# A minibinder against the Nickievirus DUF2284 domain-containing protein

Target sequence: MIDANLRTLKVHEEHGYTMKNGMCSRCGYNELCRSQSDEVSACKAYEPVLAFQSLAGCELSFNTVRLGSAWSKRVKPGSTVALVNKAGEKLASAIVEAVRVGPRIEMIAEHAAANHLMVARKAQQPNAELTRVLRNLYGPNYLARAETMTVIYLRINE

Starting binder: QLPTLKEAEQQMLERIEREQKEAEERFLASGDRSKKAIEAFIQELENIVEANVMMFLHENFGWPPQ

Computed backbone of the complex, before any changes:
């Protein structure tokens, strides 16, 4: 189920236009926005949502990882995303600096040291620790479906 | 190219229905009606729902929070 805390996102009143069939429905302001419309094709306030627990490890350029390739299609370098916690509170806007997609093992090996969770805990073995974190987060059933991983490089947009 | 949230939800529901029907067909074809086999079949149906709901939340919101 979609978490009810998404209903507490603040309304952003400076929306312009978004792409029909996806933009507003994927925006961090979603159903809370008074300006959303199926006919919008561009919007300066558009931000797809990425779920974050906190901004620990996000002080400089960092990455976050997501299973599969769907996120490589939602964002590109220059995109803005909303980092939103489980309570539905927007923690920050971030700018996408790069997107990488590939086999999960290779993506962990190449990118784990710059992952925000590994930075925050000052991981001594980031590859092993990120692997363990992902196993705990997703569980065996979903993890077994995902041999591909997307790595999203971000910088907080103050 | 990307579905709307409503379209993505509907696609998830259709995928659950299809995967559960396929699991039921395998269970019925096995001919095994032991208590252990029935419990495993029920667990598989639950796993299908869990995995598909997680995939929907993950692909649309990057859930769970990291």
């Amino acid at each position: 189920m979609i978490d009810a805390n998404l209903r507490t996102l603040k309304v952003h009143e400076e929306h312009g236009y978004t792409m029909k069939n996806g933009m507003c429905s994927r925006c961090g302001y979603n159903e809370l926005c008074r300006s959303q419309s199926d006919e919008v094709s561009a919007c300066k306030a558009y931000e797809p949502v990425l779920a974050f627990q906190s901004l620990a490890g996000c002080e400089l350029s960092f990455n976050t990882v997501r299973l599969g390739s769907a996120w490589s299609k939602r964002v590109k370098p220059g995109s803005t995303v909303a980092l939103v916690n489980k309570a539905g509170e927007k923690l920050a806007s971030a700018i996408v600096e790069a997107v990488r997609v590939g086999p999960r093992i290779e993506m962990i090996a190449e990118h784990a040291a710059a992952n925000h969770l590994m930075v925050a805990r000052k991981a001594q073995q980031p590859n092993a620790e990120l692997t363990r974190v992902l196993r705990n987060l997703y569980g065996p059933n979903y993890l077994a479906r995902a041999e591909t991983m997307t790595v999203i490089y971000l910088r907080i947009n103050e | 190219q990307l579905p709307t949230l409503k379209e993505a939800e509907q696609q998830m529901l259709e995928r659950i229905e299809r995967e559960q029907k396929e699991a039921e067909e395998r269970f019925l074809a096995s001919g095994d009606r032991s208590k252990k086999a029935i419990e495993a079949f029920i667990q598989e149906l639950e796993n299908i729902v869990e995995a598909n709901v997680m995939m929907f939340l993950h692909e649309n919101f990057g859930w769970p929070p990291q």

Nothing here was tested at the bench: all structures and all effects on binding are computed predictions.

## The chain ends and the tip of helix 2

Following Q66W, the binder was predicted to bind less tightly than the starting design. Its C-terminal glutamine had hydrogen-bonded to the target's T64, R66 and Y138 and to the backbone of A51 and V65. Tryptophan is much bulkier and less polar, but the variant could not be placed reliably, so the cause remained unclear. The starting design stayed the incumbent.

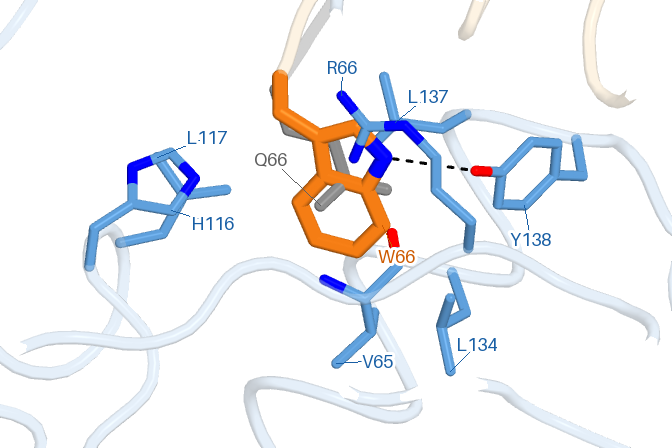
Q66W near target V65, R66, L137 and Y138, with the old side chain gray, the new one orange and target residues blue. Here and below, any dashes link polar atoms that lie close in one sampled model; some don't hold up in repeat predictions, and the text doesn't count them.

F56W with E59R was predicted to reduce affinity. In helix 2, F56 had made no persistent target contact, while E59 lay against the target's A70 and hydrogen-bonded through its backbone to R74. An arginine there might repel R74, but without a trustworthy pose neither replacement could be blamed.

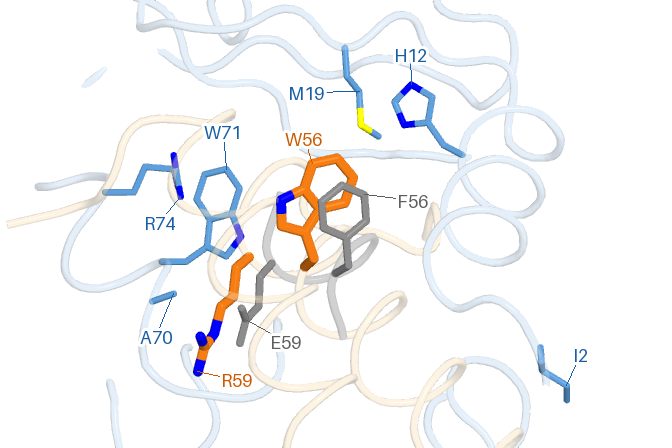
F56W and E59R, with target M19, A70, W71 and R74.

After F56V and N60R, the binder was expected to bind more loosely. N60 had hydrogen-bonded to the target's R74, so this variant also put a positive charge near that arginine, while shrinking F56. Its placement was again uncertain, leaving repulsion a conjecture.

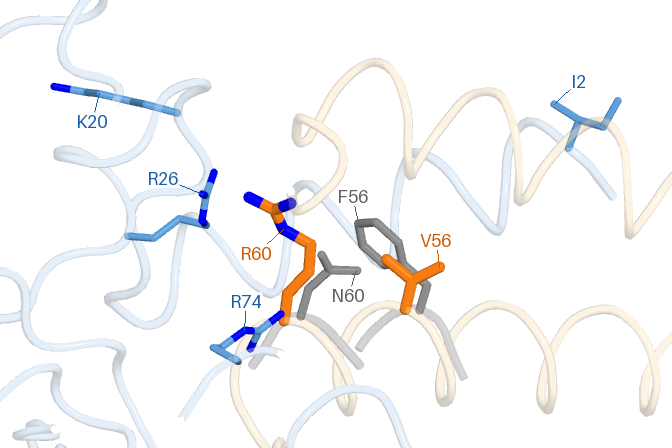
F56V and N60R, with target K20, R26 and R74.

With L2E and F61H, binding was expected to weaken. L2, in the N-terminal loop, had rested against the target's K73 and R74, and F61 had shared a backbone hydrogen bond with target A51. Both replacements made a hydrophobic side chain polar, and no dependable pose emerged to show which mattered.

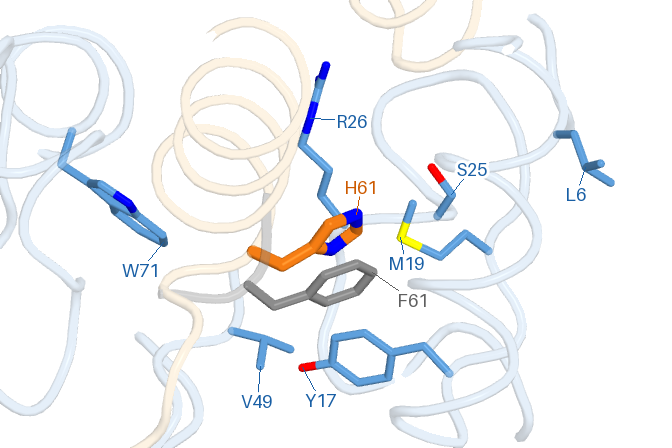
F61H, with target Y17, R26, V49 and W71.

## Helix 2 and the adjoining tail

A51V was predicted to enhance affinity and became the incumbent. The binder's alanine, in helix 2, had touched only the target's R145, whereas valine also reached N141 and Y142. Its extra methyl groups probably filled spare room against that target helix. Binder N60 also gained a backbone hydrogen bond to target R74.

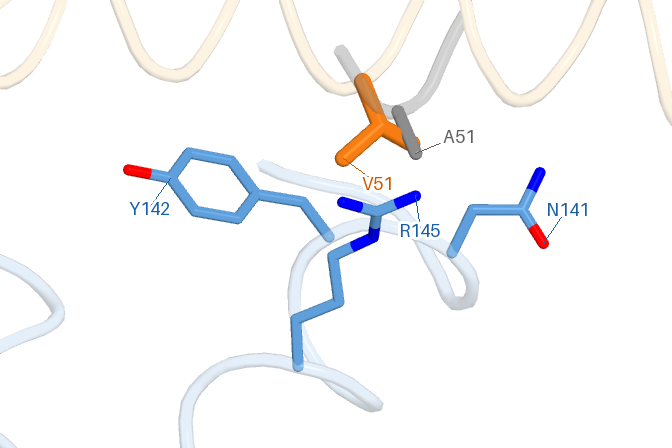
Binder A51V, with target N141, Y142 and R145.

After F61Q, the modelled binding was far looser. Glutamine merely grazed the target's V49 and W71, and the backbone bond from position 61 to target A51 was lost. The binder shifted, with G62 taking over that bond and N60 losing its backbone bond to target R74. The aromatic ring may have helped seat the end of the helix.

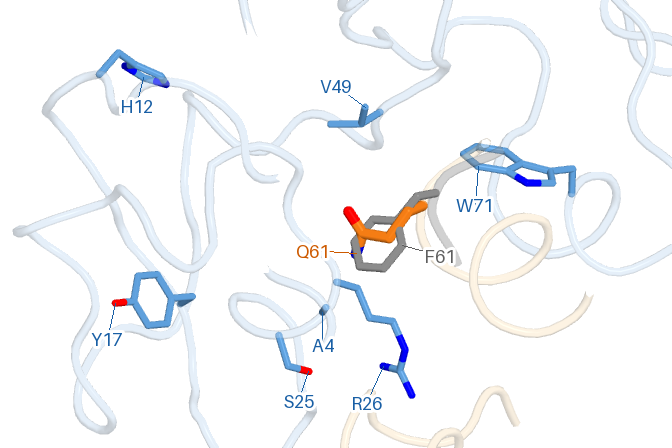
F61Q, with target H12, Y17, R26, V49 and W71.

Following H58N and Q66W together, the binder was predicted to bind more tightly, and both were carried forward. In helix 2, N58 kept the histidine's hydrogen bonds to the target's W71 and L67 backbone and added one to Y142. W66 gave up the glutamine's bonds to target T64 and R66 but settled into a hydrophobic pocket lined by V65, L117, L130, V133, L134, L137 and Y138.

Such a pocket should suit an indole ring, yet Q66W alone had fared worse in the starting design. Its effect may have depended on the binder's N58 or V51, or H58N may have supplied the gain.

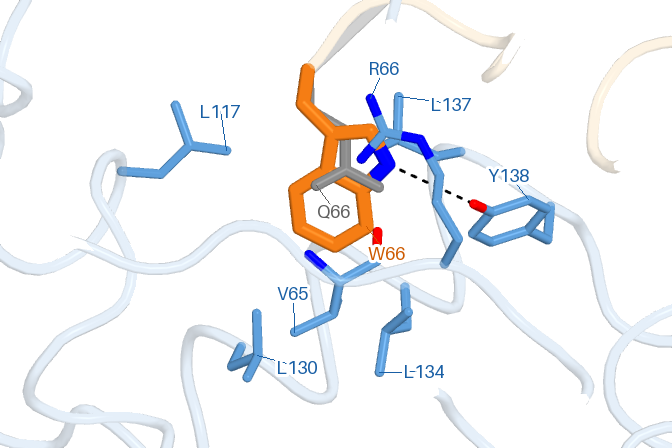
Q66W, with target V65, L117, L130, L134, L137 and Y138.

E24L with E59D was predicted to enhance affinity, giving a new incumbent. Position 24, in helix 1, had no lasting target contact with either side chain. D59 kept the glutamate's charge, its contact with target A70 and its backbone bond to R74. The contacts therefore explained neither the gain nor which replacement produced it.

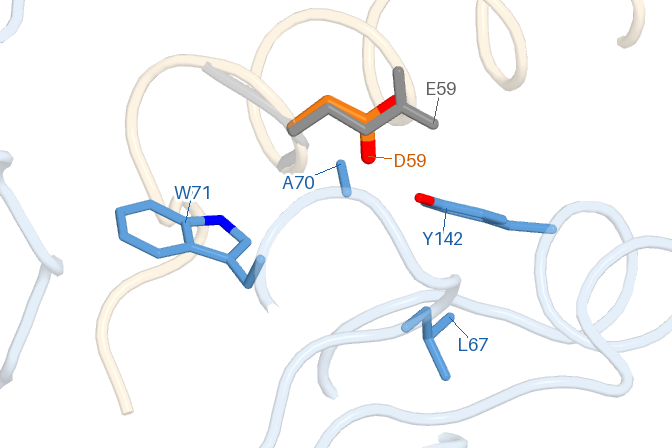
E59D, with target L67, A70, W71 and Y142.

After N58Q, the binder was predicted to bind more loosely. Glutamine preserved the hydrogen bonds to the target's L67, W71, Y138 and Y142, while its packing moved from Y142 toward R66 and L67. With those bonds intact, the loss had no obvious source, though the longer side chain may have fitted less comfortably.

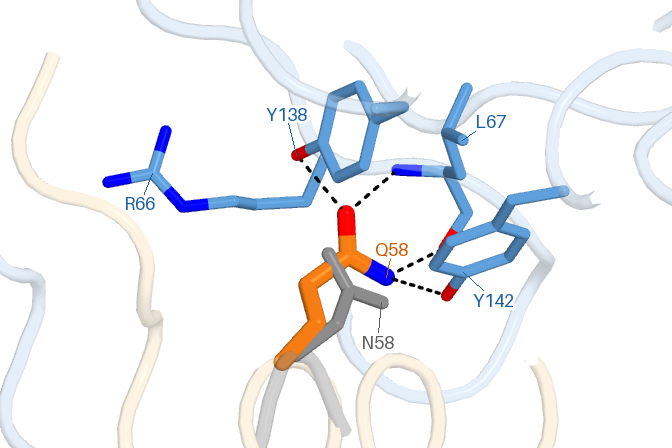
N58Q, with target R66, L67, Y138 and Y142.

## The N-terminal segment and the C-terminal loop

With L2K and L5G, the binder was expected to bind less tightly. L2 had lain across the target's A70, K73 and R74, but lysine retained only R74 and brought a positive charge to a basic patch. L5 had leaned on target R26, which glycine scarcely reached. Glycine could also have loosened the start of helix 1, and either replacement might have caused the loss.

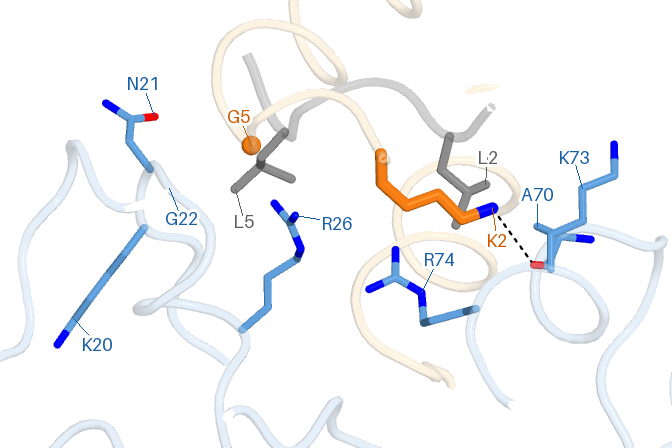
L2K and L5G, with target N21, R26, A70, K73 and R74.

K35P with W66Q was predicted to leave affinity about the same, and the incumbent stood. Position 35, in helix 2, made no regular target contact before or after. The restored glutamine gave up most of the hydrophobic pocket but hydrogen-bonded to the target's R66 and Y138 and kept its bonds to the A51 and V65 backbone. Polar contacts may have offset the lost burial, which hinted that H58N had mattered in the earlier gain, although K35P clouded the comparison.

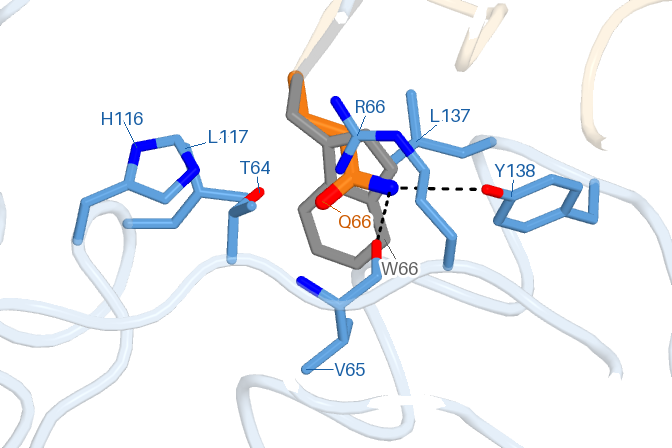
W66Q, with target T64, V65, R66, L117, L137 and Y138.

After P64F, the computed binding was looser. This loop proline had nestled against the target's L137 and Y138, whereas phenylalanine only brushed R66. The pose changed: binder P65 moved onto L137 and Y138, and W63 left the target's A51 and K86. Proline's compact, rigid ring had probably kept the tail in register.

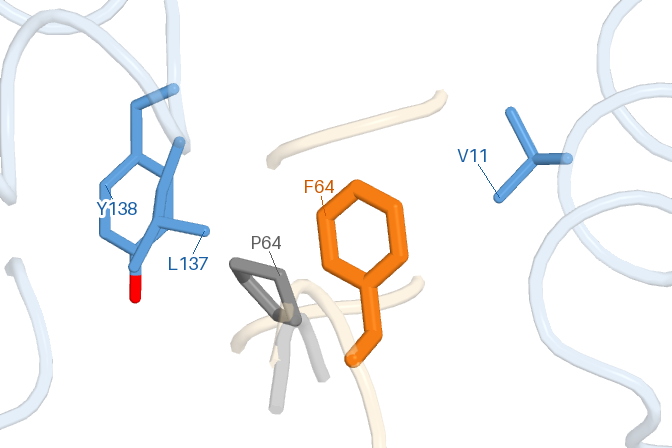
P64F, with target V11, L137 and Y138.

## Contacts around the target's Y138, Y142 and R145

Following N58Y, the binder was predicted to bind much less tightly. Tyrosine still touched the target's Y138 and Y142 but made none of the asparagine's hydrogen bonds. The tail suffered too, as P65 lost its bond to target Q53 and W66 its bonds to the target's A51 and V65 backbone. The ring was probably too large for this polar site.

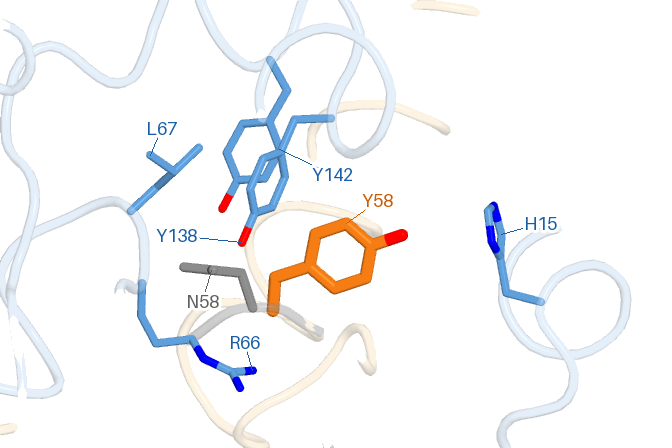
N58Y, with target R66, L67, Y138 and Y142.

K6W with N58E was predicted to reduce affinity sharply. In helix 1, K6 had only skimmed the target's N21, and tryptophan lay against K20. E58 kept the bonds to target W71 and Y138 but lost those to Y142 and the L67 backbone. Unlike an amide, a carboxylate cannot donate a hydrogen bond, which might explain the loss, though K6W could have contributed.

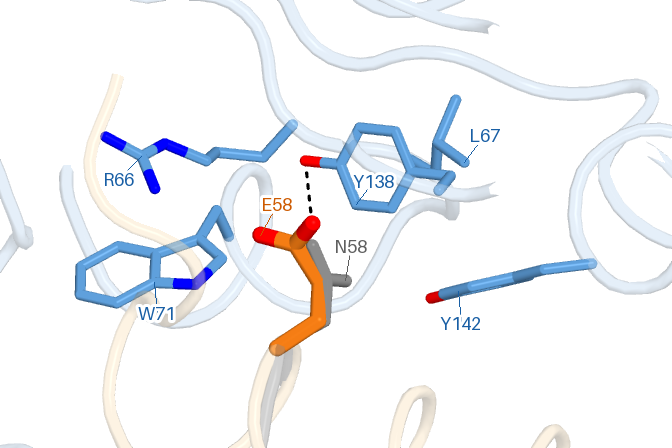
N58E, with target R66, L67, W71, Y138 and Y142.

After E19N and W66Y, the binder was expected to bind far more loosely. The neutral asparagine in helix 1 abandoned the salt bridge to target R145. Y66 hydrogen-bonded to the target's T64 and N115 but lost L130, V133, L134, Y138 and the backbone bonds to A51 and Q53. Since glutamine had been tolerated at 66, reduced burial alone seemed an insufficient explanation. The missing salt bridge or the disturbed tail could each have mattered.

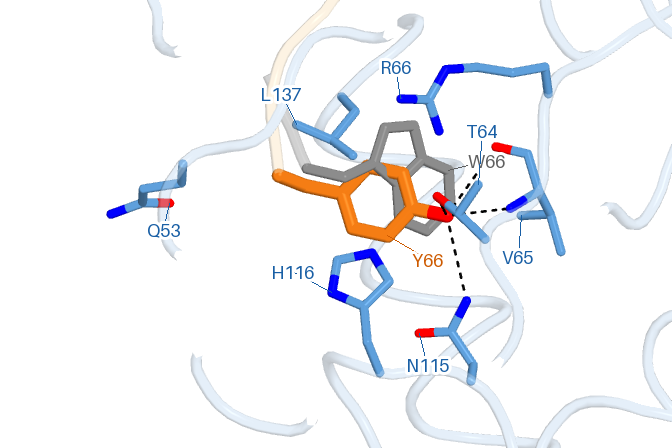
W66Y, with target T64, V65, N115, H116 and L137.

With N58Q and D59Y, binding was expected to be much weaker. Q58 lacked the hydrogen bond to target Y138 this time, while Y59 kept the aspartate's contacts and added packing against target R74. The drop exceeded that for N58Q alone, suggesting a further cost from tyrosine, perhaps its bulk or the loss of a negative charge near R74.

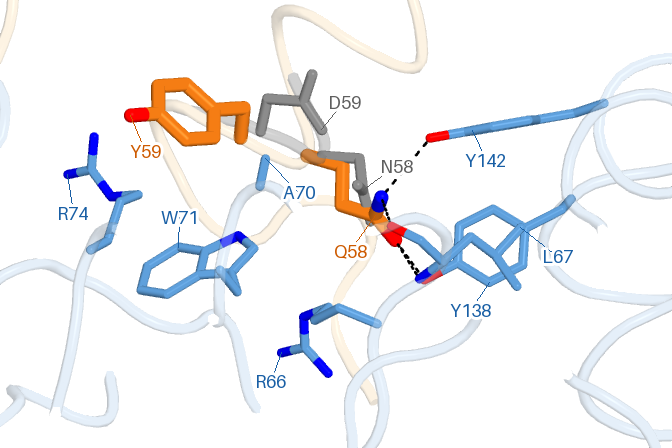
N58Q and D59Y, with target L67, A70, W71, R74, Y138 and Y142.

## The whole interface

The best design carried E24L, A51V, H58N, E59D and Q66W. It had a confidently modelled interface and was predicted to bind far better than the start.

Final binder: QLPTLKEAEQQMLERIEREQKEALERFLASGDRSKKAIEAFIQELENIVEVNVMMFLNDNFGWPPW

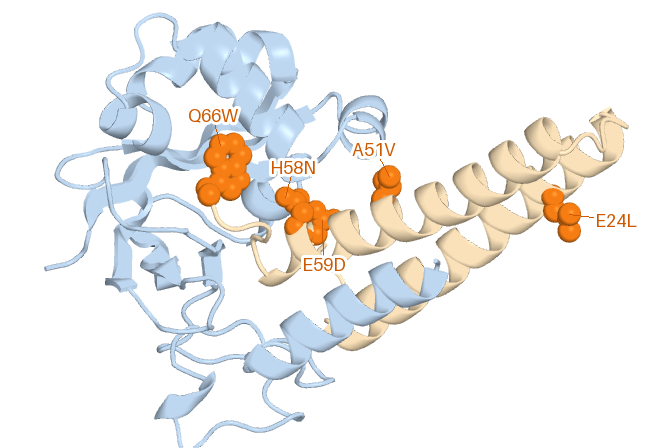
The final complex, with the target pale blue, the binder pale orange and side chains that differ from the start as orange spheres.

The predictions favored an interface carried by the end of helix 2 and the tail. At binder position 58 they preferred a short, neutral amide, with asparagine bonding to the target's L67, W71, Y138 and Y142. Glutamine there did worse and tyrosine far worse, as did the variant containing glutamate. They also favored valine at 51 against target N141, Y142 and R145, phenylalanine at 61 by H12, Y17 and R26, and proline at 64 against L137 and Y138. At 66, either pocket-filling tryptophan or hydrogen-bonding glutamine served in the later designs, each keeping its bonds to the target's A51 and V65 backbone.

More tentatively, because the evidence came from paired replacements, the predictions favored an acidic residue at binder position 59, leucines at 2 and 5, and E19 opposite target R145. They argued against positive charges near the target's K73 and R74, tyrosine at binder position 59 or 66, and replacements that pulled the tail out of register.